# Nanobody variants against a Prochlorococcus Nif11 domain-containing protein

Target, the Nif11 domain-containing protein: MANQLGQFIRKSKSDASLKAQLKSNCADVVAIAKAHGFVITEEDLNDFEESSKAFIDRTIKSIGMGDPEETMKRYQVYNLVLSAWIRQKTKPIQL

Starting nanobody binder, numbered sequentially along its chain: DVQLVESGGGVVQPGGSLRLSCVASGYSVSDLDMGWYRQAPGKEREKVAHIYRPGNIYYADSAKGRFTISRDESKNTVYLQMNSLRPEDTAAYYCRAYHPLLFKPYWGQGTLVTVSS

Backbone model:
Amino acid sequence: MANQLGQFIRKSKSDASLKAQLKSNCADVVAIAKAHGFVITEEDLNDFEESSKAFIDRTIKSIGMGDPEETMKRYQVYNLVLSAWIRQKTKPIQL
Amino acid sequence: DVQLVESGGGVVQPGGSLRLSCVASGYSVSDLDMGWYRQAPGKEREKVAHIYRPGNIYYADSAKGRFTISRDESKNTVYLQMNSLRPEDTAAYYCRAYHPLLFKPYWGQGTLVTVSS
Repeated sequence: MANQLGQFIRKSKSDASLKAQLKSNCADVVAIAKAHGFVITEEDLNDFEESSKAFIDRTIKSIGMGDPEETMKRYQVYNLVLSAWIRQKTKPIQL
Repeated sequence: DVQLVESGGGVVQPGGSLRLSCVASGYSVSDLDMGWYRQAPGKEREKVAHIYRPGNIYYADSAKGRFTISRDESKNTVYLQMNSLRPEDTAAYYCRAYHPLLFKPYWGQGTLVTVSS
């Protein structure tokens, strides 16, 4: 199970169709992964998000630098899967 | 999307104090890097104070010892307590948030601070 998320992320870096799907305003990450042959869960994505936050926080604390944008540019690894998941979770609330 | 609403600006005499507030919506302030910038007439916008998501704090030299940034997660708000204000602190103050996982900055519309005798 854990290896499938890693494989999905790796494919998203080189597959143009998958990139386009993940950049979509209405992307559904679990459904997109399933369509591409990967079984990943919301829990897998939440754990990945938490691990990414922990890495960023540890990096910021270890450098002691002041500007978060400059730190992120230096250590930043762009990840369409994580970005799509965060956008999906923060969809506008229906009123 | 994130909306940032600043408040607390106004007119104050030199030596006075003001507390700026920035209320965030859309994301928890615990997920954001947030801070305050200011822009005086005819000058470039400059960073004043910033609090990173893990709690690390930055102050510009012009703010050290006089300004205190803080975060209240229960109110989803970031504050800038400005003490010992000087005429050169006169500026529009802008709240800025940055989402480090989305690589996306957000700006408030600003609040005016005027320090004059």

All structures and binding outcomes here are model predictions, and experiments might show something different.

## 1. P54A

What does P54A in the binder's CDR2 do relative to the starting design, which serves as the first baseline?

Prediction: The variant underperforms in silico. The binder's P54 rests against target helix residues D57 and K61, and with alanine the complex cannot be modelled reliably. In this setting, proline's ring may supply useful contact or restrain the loop. The baseline stays.

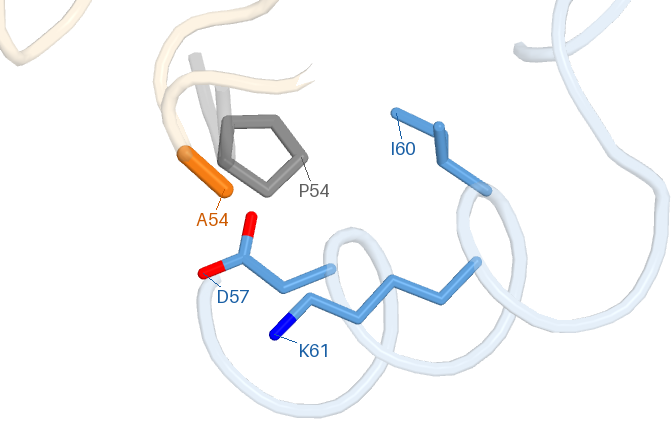
P54A beside target D57, I60 and K61, with the old side chain in gray, the new one in orange and target residues in blue. Dashes in these pictures mark polar contacts in a single prediction; the text goes by what most predictions agree on, which may be fewer bonds.

## 2. R53M + Y98N

How does the binder fare with R53M in CDR2 and Y98N in CDR3?

Prediction: It underperforms in silico and is set aside. The binder's R53 touches target K53 and forms a salt bridge with target D57, while its Y98 lies against target E69 and M72. Methionine removes the charge and asparagine the ring. The new placement is uncertain, and either loss could be responsible.

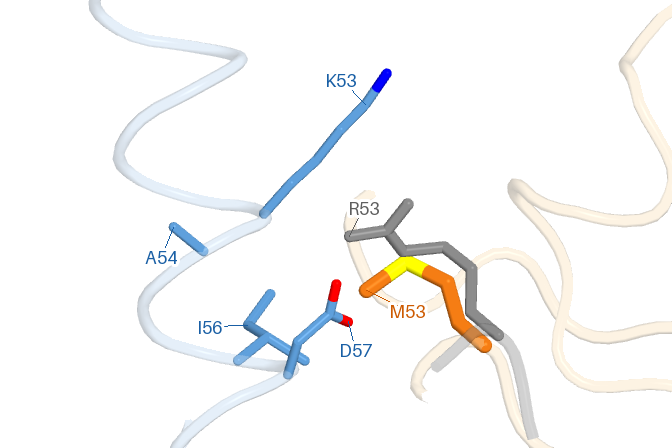
R53M near target K53, I56 and D57, with the variant laid onto the baseline's pose.

## 3. P54H + F103H

What follows from histidines at binder positions 54 and 103?

Prediction: The variant roughly matches the baseline in silico and does not replace it. H54 touches target D57 and I60, where proline touched D57 and K61. In CDR3, H103 keeps phenylalanine's contacts with target Q76 and Y78 but loses M72. The exchanges may balance out.

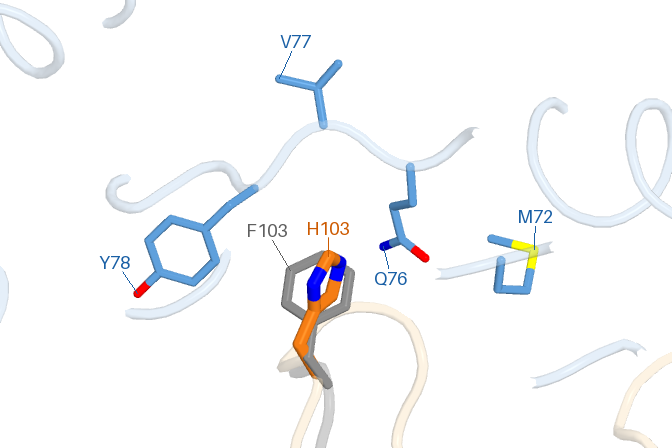
F103H among target M72, Q76, V77 and Y78.

## 4. D31S

What is the effect of D31S in CDR1?

Prediction: Serine underperforms in silico, so aspartate stays. The binder's D31 forms a salt bridge with target K53, which neutral serine cannot reproduce. Losing that pairing is a plausible cause, though the variant yields no dependable structure to confirm it.

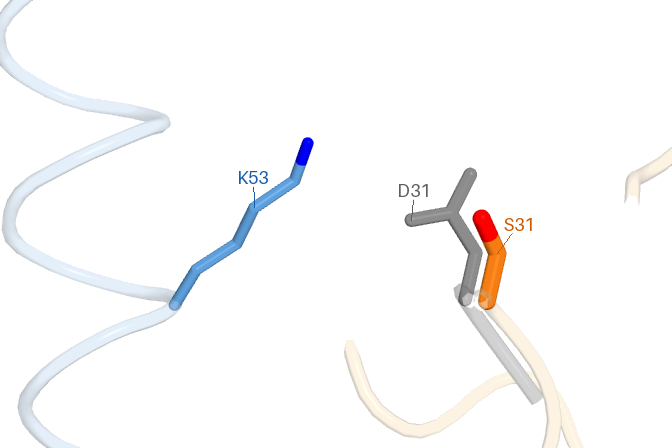
D31S next to target K53.

## 5. P54H

How does P54H compare when made alone?

Prediction: It underperforms in silico and is dropped. Proline's contacts with target D57 and K61 give way to an uncertain binding mode. Since the same histidine causes no overall loss alongside F103H, its effect seems to depend on the rest of the binder.

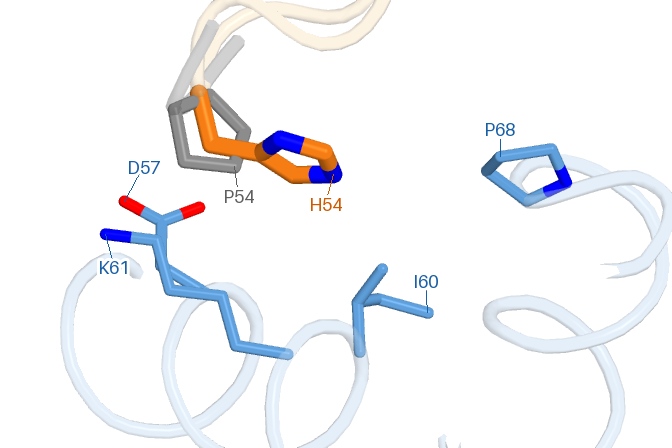
P54H near target D57, I60, K61 and P68.

## 6. Y58H + R96Y

What happens with Y58H in CDR2 and R96Y in CDR3?

Prediction: The pair underperforms in silico, leaving the baseline unchanged. The binder's Y58 only grazes target G66, whereas its R96 forms a salt bridge with target E69. The lost positive charge is the likelier cause, but the substitutions are not separated and the variant's docking is unresolved.

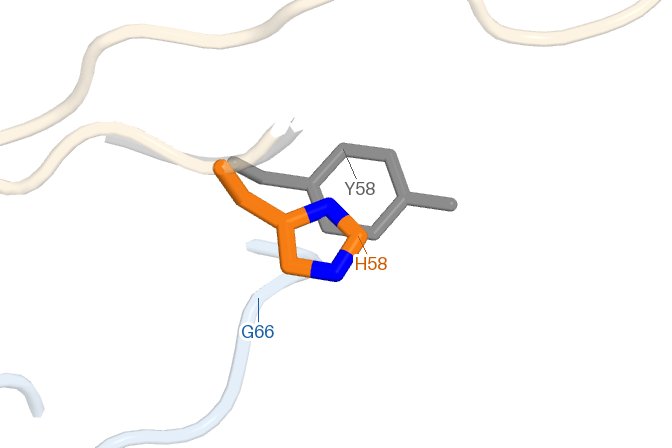
Y58H by target G66, with the variant superimposed on the baseline's pose.

## 7. G26L

What does G26L in CDR1 do?

Prediction: This variant outperforms the baseline in silico and takes its place. Glycine hardly reaches target T90, while leucine settles against it. Added nonpolar contact at this edge of the site plausibly outweighs the accompanying loss of contact between binder P54 and target K61.

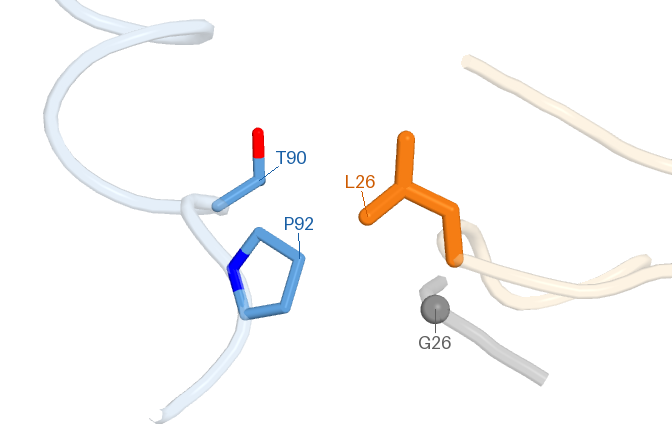
G26L beside target T90 and P92.

## 8. L26G + Y58N

How does L26G combined with Y58N compare with the G26L baseline?

Prediction: It underperforms by a wide margin in silico and is discarded. In the baseline, binder L26 touches target T90 and binder Y58 touches target D67. The variant has no trustworthy placement. Undoing the leucine probably costs something, but asparagine's share cannot be separated.

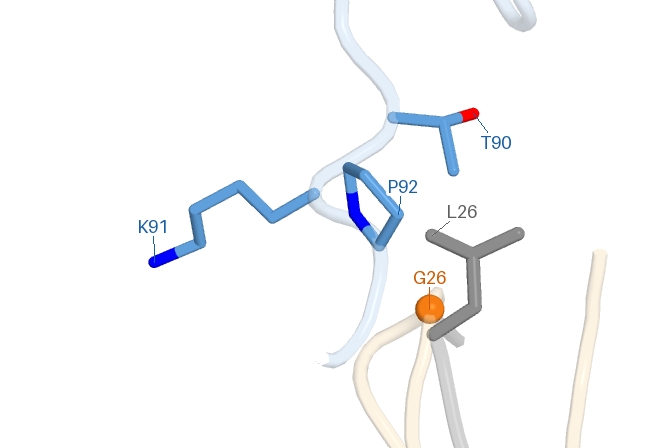
L26G near target T90, K91 and P92.

## 9. Y52R

What comes of Y52R in CDR2?

Prediction: Arginine underperforms in silico, and tyrosine remains. The binder's Y52 hydrogen-bonds to target D67 and lies against P68 and M72. Arginine keeps only P68, forming no salt bridge despite the nearby acid. Elsewhere, binder Y27 gains target I86 and binder P54 loses target I60. With these neighbors, arginine apparently fails to replace tyrosine's contacts.

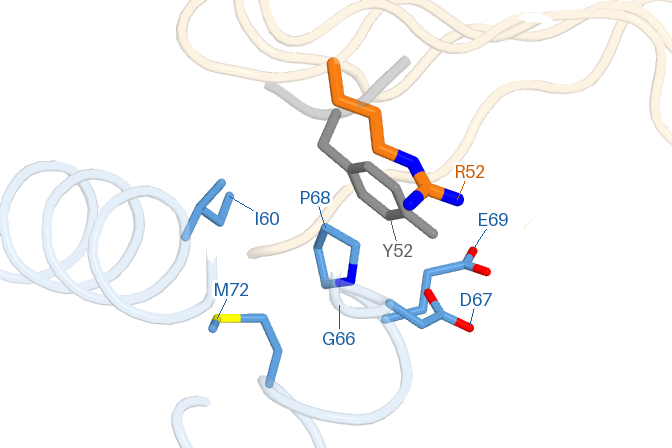
Y52R among target I60, G66, D67, P68, E69 and M72.

## 10. Y98F

How does removing a hydroxyl through Y98F affect the binder?

Prediction: The variant underperforms in silico and is not kept. In this baseline, Y98 only brushes target Q76, whereas F98 rests against target E69. Binder P54 regains target K61, and binder F103 loses target V77. These mixed changes do not clearly explain the result.

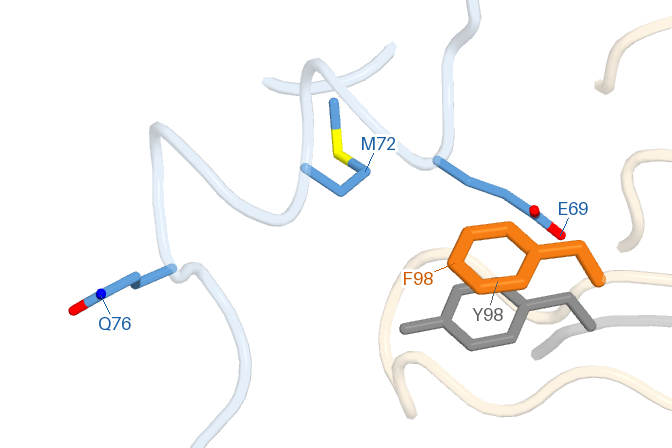
Y98F near target E69, M72 and Q76.

## 11. Y58E + L102H

What results from Y58E in CDR2 with L102H in CDR3?

Prediction: In silico, the pair underperforms badly, so the baseline holds. Binder Y58 touches target D67, which could repel a glutamate. Binder L102 lies on target S83 and I86, where polar histidine may fit less well. Both explanations are tentative, since the model cannot settle on a complex.

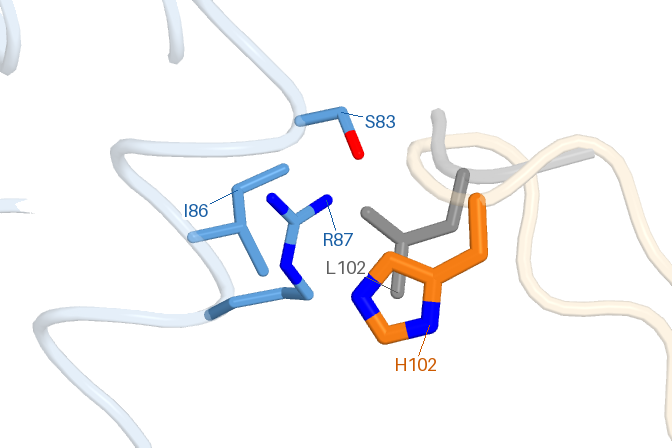
L102H by target S83, I86 and R87, with the variant overlaid on the baseline's pose.

## 12. L26V + P54R

How do L26V and P54R fare together?

Prediction: They underperform heavily in silico and are dropped. Binder L26 contacts target T90, and binder P54 contacts target D57 and I60. Valine has less reach, while arginine brings bulk and positive charge near target K61. With no reliable structure, neither can be singled out.

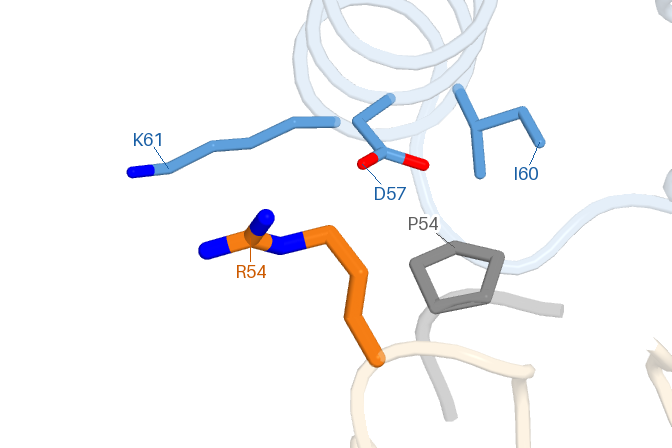
P54R beside target D57, I60 and K61.

## 13. R53K + L101V

What is the effect of R53K in CDR2 with L101V in CDR3?

Prediction: This variant underperforms sharply in silico, and the baseline stays. Binder R53 pairs with target D57 despite lying against the like-charged target K53. Binder L101 sits among target S52, K53, I56, L82 and I86. Lysine keeps the charge but alters its geometry, and valine may underfill the largely nonpolar patch. The placement is too uncertain to distinguish these possibilities.

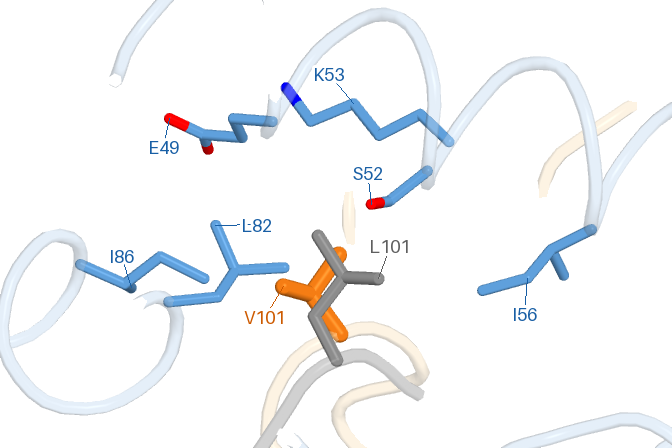
L101V among target S52, K53, I56, L82 and I86, with the variant laid onto the baseline's pose.

## 14. Y98F + L101F

What happens with phenylalanine at both binder positions 98 and 101?

Prediction: The pair outperforms in silico and becomes the baseline, joining G26L. Where Y98 skims target Q76, F98 lies against P68, E69 and M72. F101 keeps leucine's contacts with target K53, I56 and I86, gives up S52 and L82, and adds a backbone hydrogen bond to S83.

Binder D33 gains target P68, and binder Y52 gains target G64 and a hydrogen bond to the G66 backbone. Binder Y27 leaves target T90, while binder R53 moves clear of target K53, perhaps easing repulsion. Because Y98F alone underperforms on the same baseline, L101F appears necessary for the gain, either itself or by reseating F98.

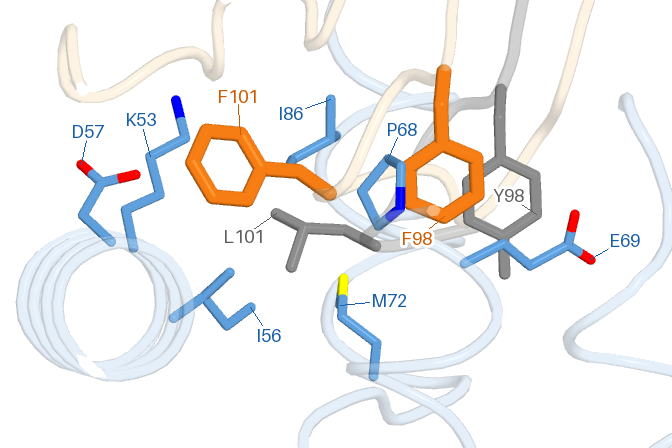
Y98F and L101F against target K53, I56, P68, E69, M72 and I86.

## 15. Y52R

How does Y52R fare on the baseline carrying both new phenylalanines?

Prediction: It underperforms greatly in silico and is not adopted. Arginine preserves tyrosine's contact with target P68 and its hydrogen bond to the G66 backbone, but loses I60 and G64.

The binder also shifts. Its Y27 and H99 gain target T90 and I86, respectively, and its D31 pairs with target K53. However, binder P54 and N56 lose target K61, and binder R96 loses its salt bridge with target D67. Those losses apparently outweigh the gains.

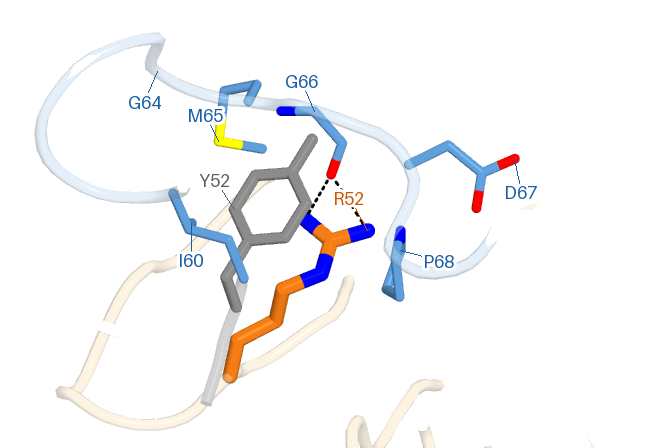
Y52R near target I60, G64, G66, D67 and P68.

## 16. P54Q

What does P54Q do on the same baseline?

Prediction: Glutamine underperforms by a large margin in silico, so proline stays. Binder P54 rests on target D57, I60 and K61, and the variant cannot be placed with confidence. With the rest of CDR2 unchanged, a flexible polar side chain may be a poor replacement for the compact ring.

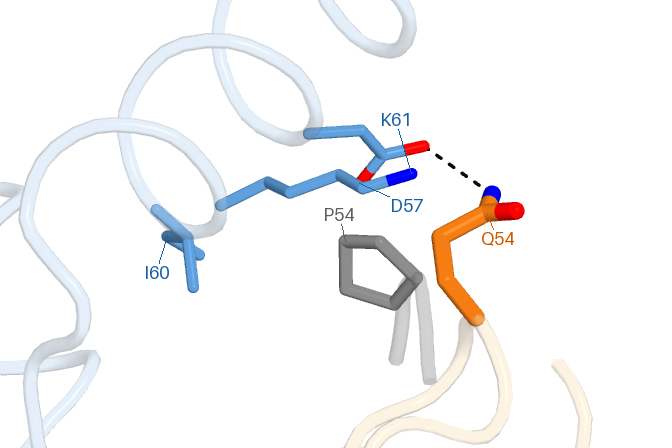
P54Q beside target D57, I60 and K61.

## 17. Y52R + P54Q + Y58N

What happens when Y52R, P54Q and Y58N are combined in CDR2?

Prediction: The combination outperforms the baseline in silico and is carried forward. R52 keeps target I60, loses P68, and hydrogen-bonds to the backbone of both G64 and G66. Q54 retains only target D57. N58 touches target G64 and M65, where tyrosine touched M65 and G66. Binder K47 and H50 both gain target M65, while binder D33 loses target P68.

Y52R and P54Q each underperform greatly alone on this baseline, so the effects are not additive. Smaller N58 may let the target's loop nestle closer, where arginine can donate hydrogen bonds to its backbone. Y58N is never tested alone, so this remains an inference.

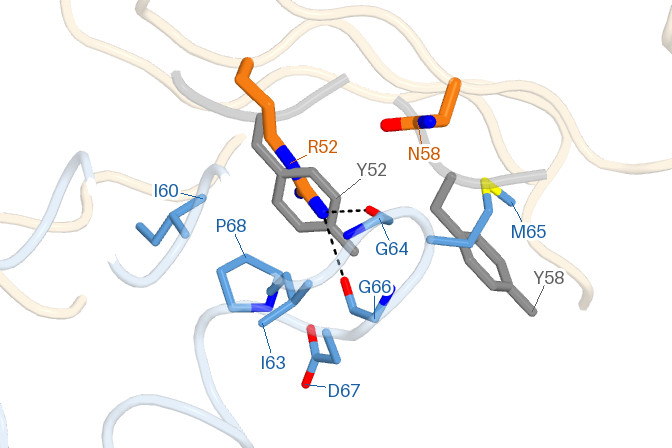
Y52R and Y58N alongside target I60, G64, M65, G66, D67 and P68.

## The resulting design

The best design overall carries G26L + Y52R + P54Q + Y58N + Y98F + L101F. It far outperforms the starting nanobody in silico, although its predicted interface is only moderately confident.

Final sequence: DVQLVESGGGVVQPGGSLRLSCVASLYSVSDLDMGWYRQAPGKEREKVAHIRRQGNINYADSAKGRFTISRDESKNTVYLQMNSLRPEDTAAYYCRAFHPFLFKPYWGQGTLVTVSS

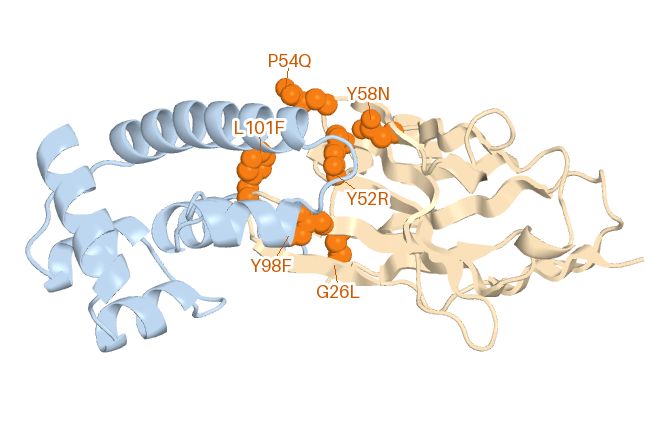
The whole final complex, with the target in pale blue, the binder in pale orange and side chains that differ from the start as orange spheres.

## What this target wants from a binder

The predictions favor large nonpolar side chains in CDR3. Binder F98 covers target P68, E69 and M72, and F103 lies on target E69, M72, K73 and Y78. Binder F101 meets target K53, I56 and I86, while L102 meets target S83, I86 and R87. In CDR1, leucine is favored over glycine at position 26, where it ends up against target P92.

They also favor keeping arginines opposite the target's acids: binder R53 pairs with target D57, and binder R96 with target D67 and E69. At the target's G64–G66 loop, the preferred arrangement has binder R52 hydrogen-bonding to the backbone, with binder K47, H50 and N58 gathered around target M65. R52, Q54 and N58 are best treated as a set.

The predictions argue against changing binder position 52 or 54 alone, and against D31S in the starting design, although D31's salt bridge is absent from the final model. Shrinking position 101, making 102 polar, placing an acid at 58 and replacing R53 or R96 also look unfavorable, but that evidence comes only from paired substitutions.